# Mutating a minibinder against a RelE/ParE family toxin

The target was a type II toxin-antitoxin system RelE/ParE family toxin from the Terrabacteria group: MKALHFDAYTKKDGTTPFRDFLTTLPAKDRAKLLATITKIEEHGLAEATRQQWVKHLEGEIWEIRSQFANNIQRACYFHAERDHYIITHGFTKKTQKTPRSEIRKAQTFYKLYKQEG

The starting design was a 90-residue minibinder: MSDRELVDALLAEYLGDPGVRAAVEEARARNTRRSRLLLRILISQIRWAIRLFVADQRRARSDEERRRHRRMLEEDIAAIVALVVASLRQ

A model of the two together, with the target as the first chain:
Amino acid sequence: MKALHFDAYTKKDGTTPFRDFLTTLPAKDRAKLLATITKIEEHGLAEATRQQWVKHLEGEIWEIRSQFANNIQRACYFHAERDHYIITHGFTKKTQKTPRSEIRKAQTFYKLYKQEG
Amino acid sequence: MSDRELVDALLAEYLGDPGVRAAVEEARARNTRRSRLLLRILISQIRWAIRLFVADQRRARSDEERRRHRRMLEEDIAAIVALVVASLRQ
Repeated sequence: MKALHFDAYTKKDGTTPFRDFLTTLPAKDRAKLLATITKIEEHGLAEATRQQWVKHLEGEIWEIRSQFANNIQRACYFHAERDHYIITHGFTKKTQKTPRSEIRKAQTFYKLYKQEG
Repeated sequence: MSDRELVDALLAEYLGDPGVRAAVEEARARNTRRSRLLLRILISQIRWAIRLFVADQRRARSDEERRRHRRMLEEDIAAIVALVVASLRQ
């Protein structure tokens, strides 16, 4: 039984930033990120935090943390309602710290989601 | 046919794929708490990949795009199977 569910944010124009990001990844990097997402869905956020599969960034924004070989992927998300969580977008991490621009991007999608909803 | 019904139909089809079937059988044969969890994760990952594929097909503008989406799905399922099998054998 899943503890929670992720979906990807879809813009008004029908594009889905997280989906677009996934198409840029090699298959094993993509599979590893999806595996991490499904482990979080199965185990819940308390366990995911202990396992460092997720981390709080700022305000409503959290990140999913995945790595395959030397490639580090992150996906920002927020809590929508009940057991439903929305992934805003993903990126390949090039620095030790999540760039402020990625946090701001996620915050923008969060605001748009709340206005649309 | 709804997207949910299409995803379920494709999942049933891919659960019959030889590579996927072998991974399922290995997980079931091990029959540990860990291997049963890995089996649920395998199925969930394949379902996620299929959901992405179905979304791709809805937005595709050409047959070339549809073929590319299919190749990506096949690559994803192969990668998912490989990673789960490696985890089963740890």

The site combined nonpolar target residues, including F6, L22 and L34, with charged ones, including D7, R19, R30 and E42. The binder faced it with helices 3 and 4. All structures and binding effects here were computed, not measured.

## Design 1: M72E

With M72E, the predicted complex was far looser than with the starting design. In helix 4, the binder's M72 had rested against the target's T23 and R30. Glutamate left no reliable pose despite the nearby arginine, suggesting that nonpolar packing mattered more here than an opposite charge.

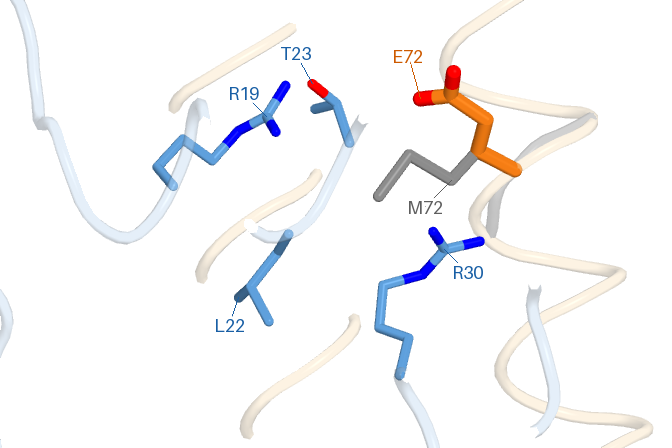
M72E laid onto the earlier pose, with the old side chain gray, the new one orange, and target residues R19, L22, T23 and R30 blue. Only one of the repeated predictions is pictured each time, with dashes for its possible hydrogen bonds; a bond that most other predictions lack is treated as absent in the text.

## Design 2: D76N

Computationally, the binder carrying D76N bound much less favorably than the start. Its D76, a turn along from M72, had formed a salt bridge with the target's R30. Asparagine is similar in size but neutral, and the model could no longer place the binder confidently, so the charge probably mattered.

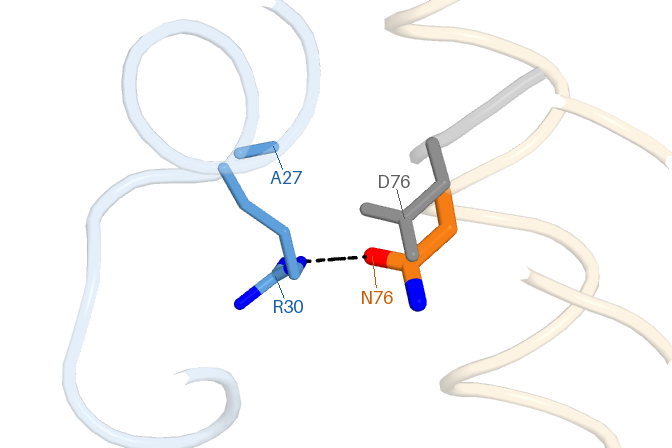
D76N beside the target's A27 and R30.

## Design 3: R51E

R51E was predicted to lower affinity sharply. The binder's R51, in helix 3, had paired with the target's D7. No dependable pose emerged, plausibly because reversing the charge turned attraction into repulsion.

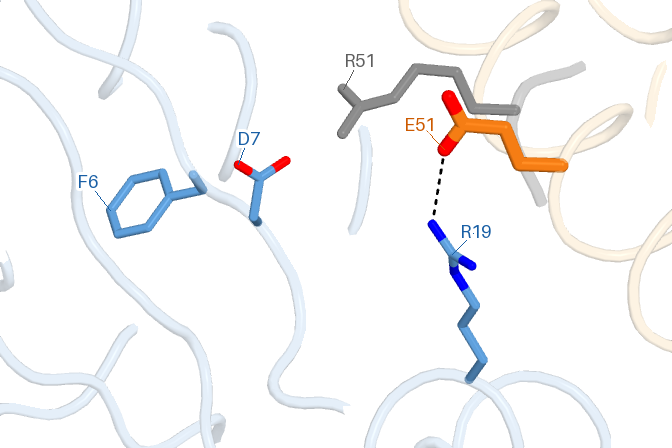
R51E with the target's F6, D7 and R19.

## Design 4: L37N, Q45W and A79V

Modelling L37N, Q45W and A79V suggested poorer binding than the start. In helix 3, N37 lost leucine's packing against the target's E42 and H43, while W45 kept a hydrogen bond to the backbone of the target's A31. In helix 4, V79 touched the target's K28 and A31 instead of A27 and K28, and the binder's L83 lost contact. Lost packing or added bulk could have been responsible.

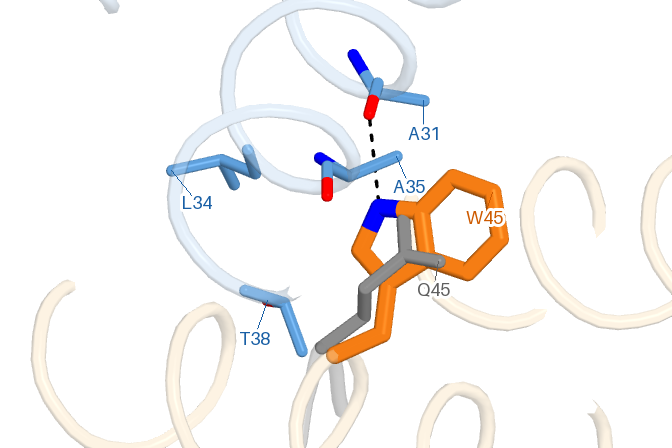
Q45W among the target's A31, L34, A35 and T38.

## Design 5: W48Y, M72R and I80A

The complex bearing W48Y, M72R and I80A was expected to be far looser than the starting one, and its pose was uncertain. The binder's W48, in helix 3, had lain against the target's F6, L34 and I37, while its I80, in helix 4, had grazed the target's A31. Both side chains shrank as position 72 gained a charge, so the cause could not be isolated.

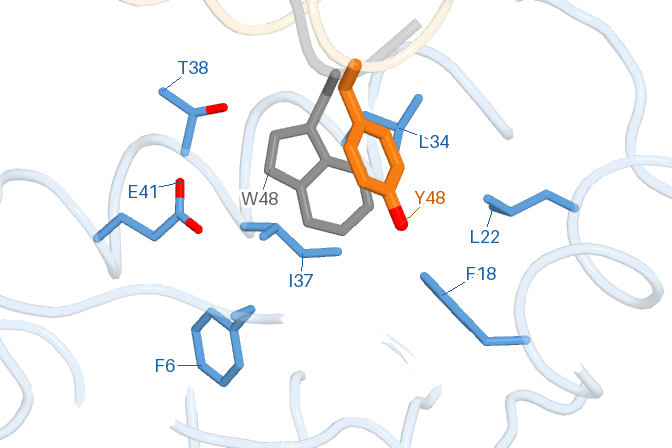
W48Y with target residues including F6, L34 and I37.

## Design 6: H69A, R71E and M72K

In the model, the binder carrying H69A, R71E and M72K bound far less favorably than the start, without a settled pose. Of these helix 4 positions, only 72 had steadily touched the target. Every charged replacement for that methionine had now accompanied a large decline, though only glutamate was tried alone.

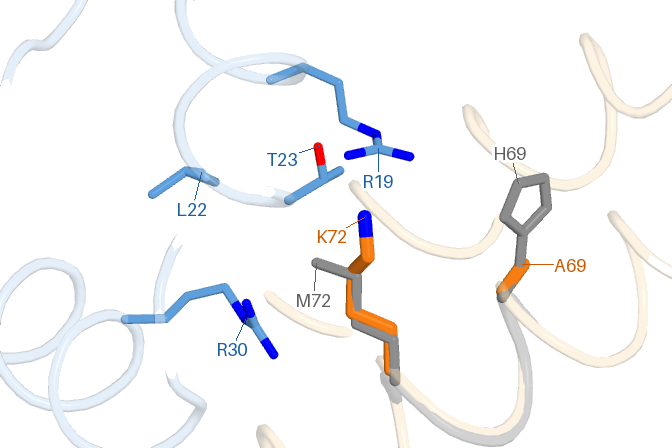
M72K and H69A laid onto the earlier pose, with the target's R19, L22, T23 and R30.

## Design 7: I80L

I80L was predicted to reduce affinity greatly, and it gave no trustworthy pose. The binder's I80 had only brushed the target's A31, so the contacts did not explain the result.

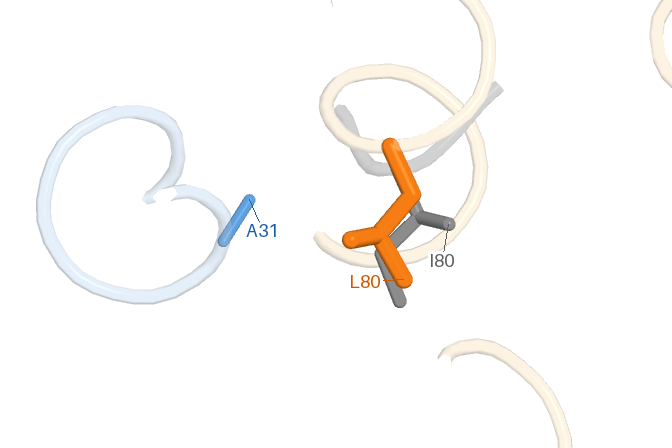
I80L near the target's A31.

## Design 8: D56T, I80L and L83A

Calculations on D56T, I80L and L83A suggested poorer binding than the start, in a different pose. The binder's D56, in helix 3, had formed a salt bridge with the target's R19, whereas threonine merely skimmed the target's T10, G14 and T16. The binder's L80 and A83 made no lasting contact. Losing attachments on both helices may have let it shift.

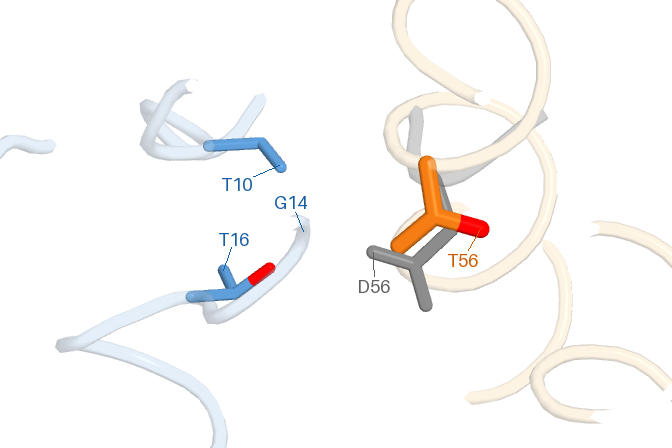
D56T near the target's T10, G14 and T16, with the old binder laid onto the new pose.

## Design 9: S44K, L52F and A55Q

With S44K, L52F and A55Q, the predicted complex was far tighter than with the start. All three sat in helix 3. K44 kept serine's contact with the target's T38 and added a salt bridge to its E42. F52 retained leucine's packing against the target's R19 and L22 and also reached A8 and F18. Q55 hydrogen-bonded to the target's T16, where alanine had made no steady contact.

Each larger side chain apparently reached a chemically suitable partner, though none could take sole credit. All three were carried forward in the best design so far.

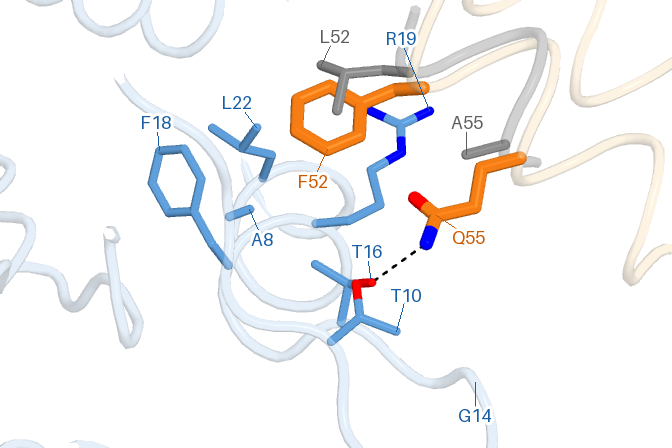
L52F and A55Q with target residues including A8, T16, F18, R19 and L22.

## Design 10: R61T, E74D and I80L

Computationally, the binder carrying R61T, E74D and I80L bound much less favorably than design 9 and could not be placed reliably. Neither its loop residue R61 nor E74 in helix 4 had held a target contact. I80L was the natural suspect, given its effect alone, perhaps because leucine's different branching disturbed the binder's own packing.

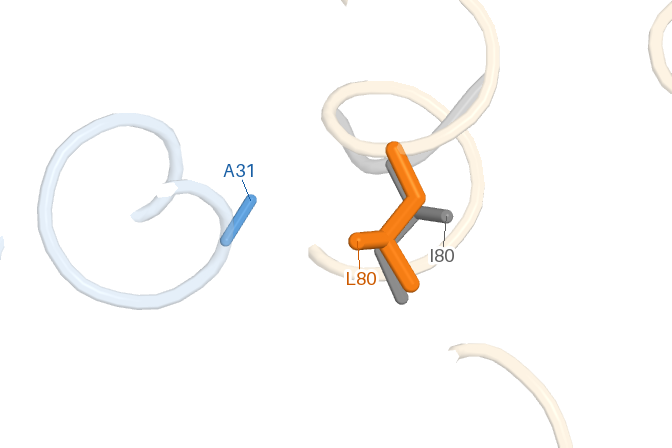
I80L beside the target's A31.

## Design 11: Q45A

Q45A was predicted to enhance affinity over design 9. The binder's Q45 had hydrogen-bonded to the backbone of the target's A31 and touched L34, A35 and T38. Alanine kept only the L34 contact, but the binder's I41 now reached the target's A35.

A small, helix-favoring residue may have let the surfaces fit more comfortably, outweighing the lost hydrogen bond. Q45A was kept, making this the best design so far.

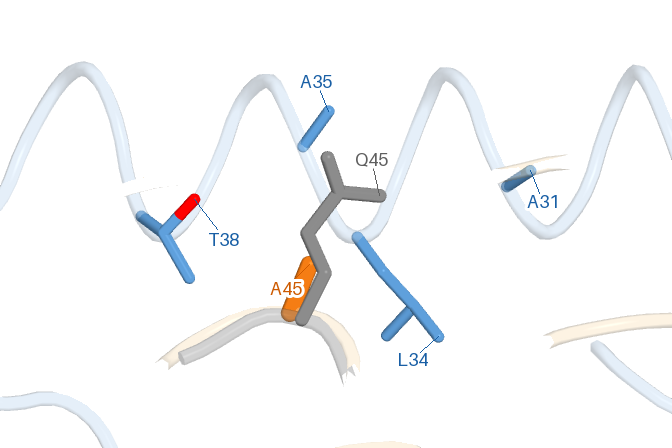
Q45A facing the target's A31, L34, A35 and T38.

## Design 12: N31G, A49S and Q55R

Modelling N31G, A49S and Q55R suggested binding essentially unchanged from design 11. The binder's loop position 31 still had no steady contact, S49 grazed the target's L34 as alanine had, and R55 preserved the hydrogen bond to the target's T16. Either long polar side chain seemed to serve at 55. These mutations were not kept.

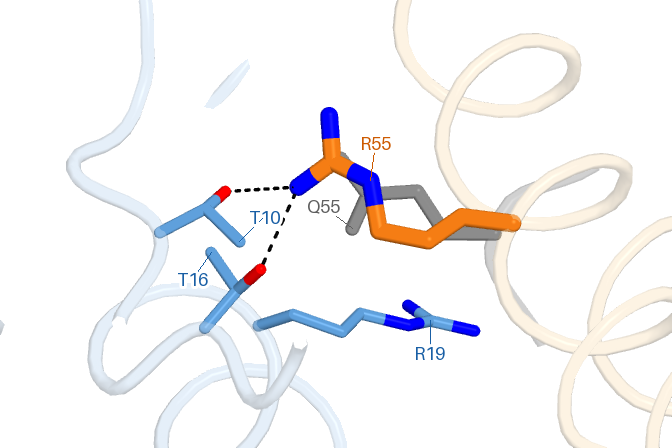
Q55R with the target's T10, T16 and R19.

## Design 13: F52D

The complex bearing F52D was expected to be far looser than that of design 11. Aspartate gained a salt bridge to the target's R19 but gave up the ring's contacts with A8, F18 and L22. The binder's A45 and Q55 also lost their contacts. An ion pair apparently could not repay the cost of putting a charge against this largely nonpolar patch.

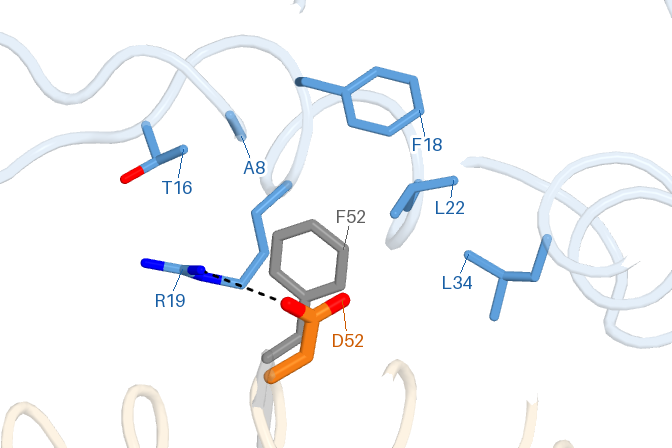
F52D with target residues including A8, F18, R19 and L22.

## Design 14: D63E

In the model, the binder carrying D63E bound comparably to design 11, which remained the best design so far. This helix 4 position kept its charge and had no steady target contact before or after.

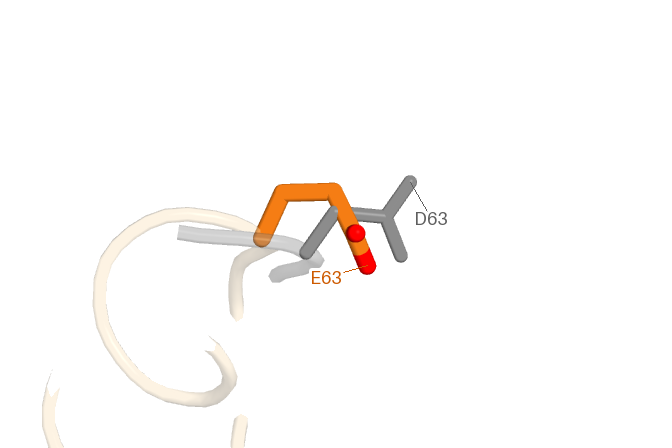
D63E, with no target residue close enough to draw.

## Design 15: A45Q, F52I and R59Q

The combination of A45Q, F52I and R59Q was predicted to lower affinity steeply from design 11. Q45 regained its hydrogen bond to the target's A31, while the binder's I41 lost the target's A35. I52 touched only the target's L22. In helix 3, Q59 traded packing against the target's G14 and T15 for a hydrogen bond to R19. Undoing Q45A and removing the aromatic ring probably both contributed.

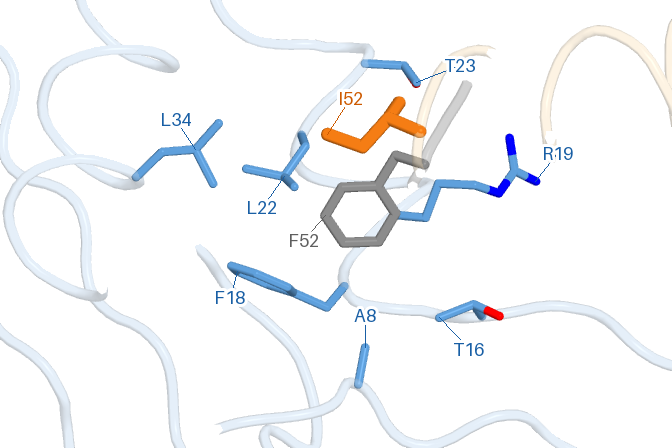
F52I with target residues including A8, F18, R19 and L22.

## Design 16: I41L, R51L and F52A

Calculations on I41L, R51L and F52A suggested far poorer binding than design 11. L41 kept the target's T38 but lost A35 and K39. L51 could not form the salt bridge to the target's D7, and A52 only brushed its R19. As with the other replacements of F52, the binder's Q55 lost its hydrogen bond, hinting that the ring helped position its neighbors.

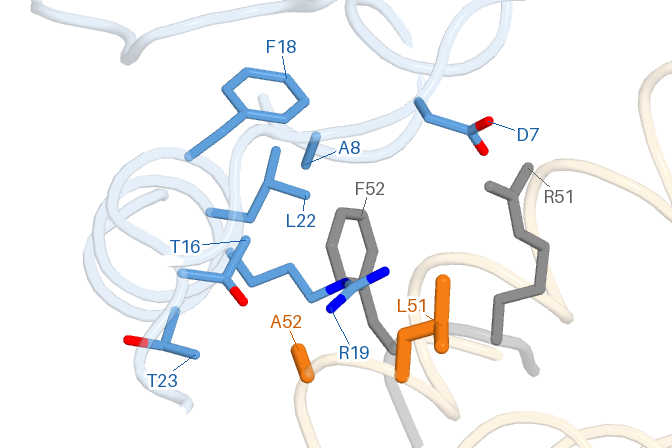
F52A and R51L with target residues including D7, A8, F18, R19 and L22.

## The final design

Design 11, carrying S44K, Q45A, L52F and A55Q, was the best overall, with a confidently modelled interface and far better predicted binding than the start: MSDRELVDALLAEYLGDPGVRAAVEEARARNTRRSRLLLRILIKAIRWAIRFFVQDQRRARSDEERRRHRRMLEEDIAAIVALVVASLRQ

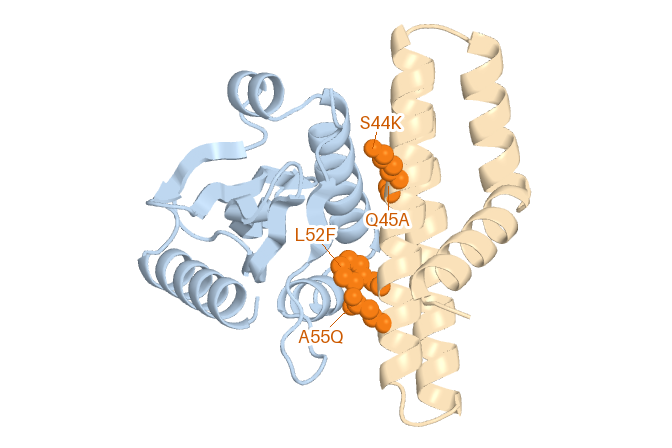
The final complex, with the target pale blue, the binder pale orange and side chains that differ from the start as orange spheres.

## What this target wants from a binder

The predictions favored an aromatic center on helix 3, with W48 against the target's F6, L34 and I37, and F52 against its A8, F18, R19 and L22. Nearby, they preferred alanine to glutamine at binder position 45, alongside nonpolar L37 and I41.

Around that center, the favored design matched charges: the binder's R40 and K44 with the target's E42, its R51 with the target's D7, and its D56 with the target's R19. A long hydrogen-bonding residue at 55 reached the target's T16. On helix 4, M72 packed against the target's T23 and R30, D76 paired with that same arginine, and A79, I80 and L83 covered the target's surface around K28 and A31.

The predictions disfavored a charge at binder position 52 or 72, neutralizing D76, reversing R51, and even the mild-looking I80L. Smaller nonpolar residues at 52 also fared poorly, though they were only tried alongside other mutations.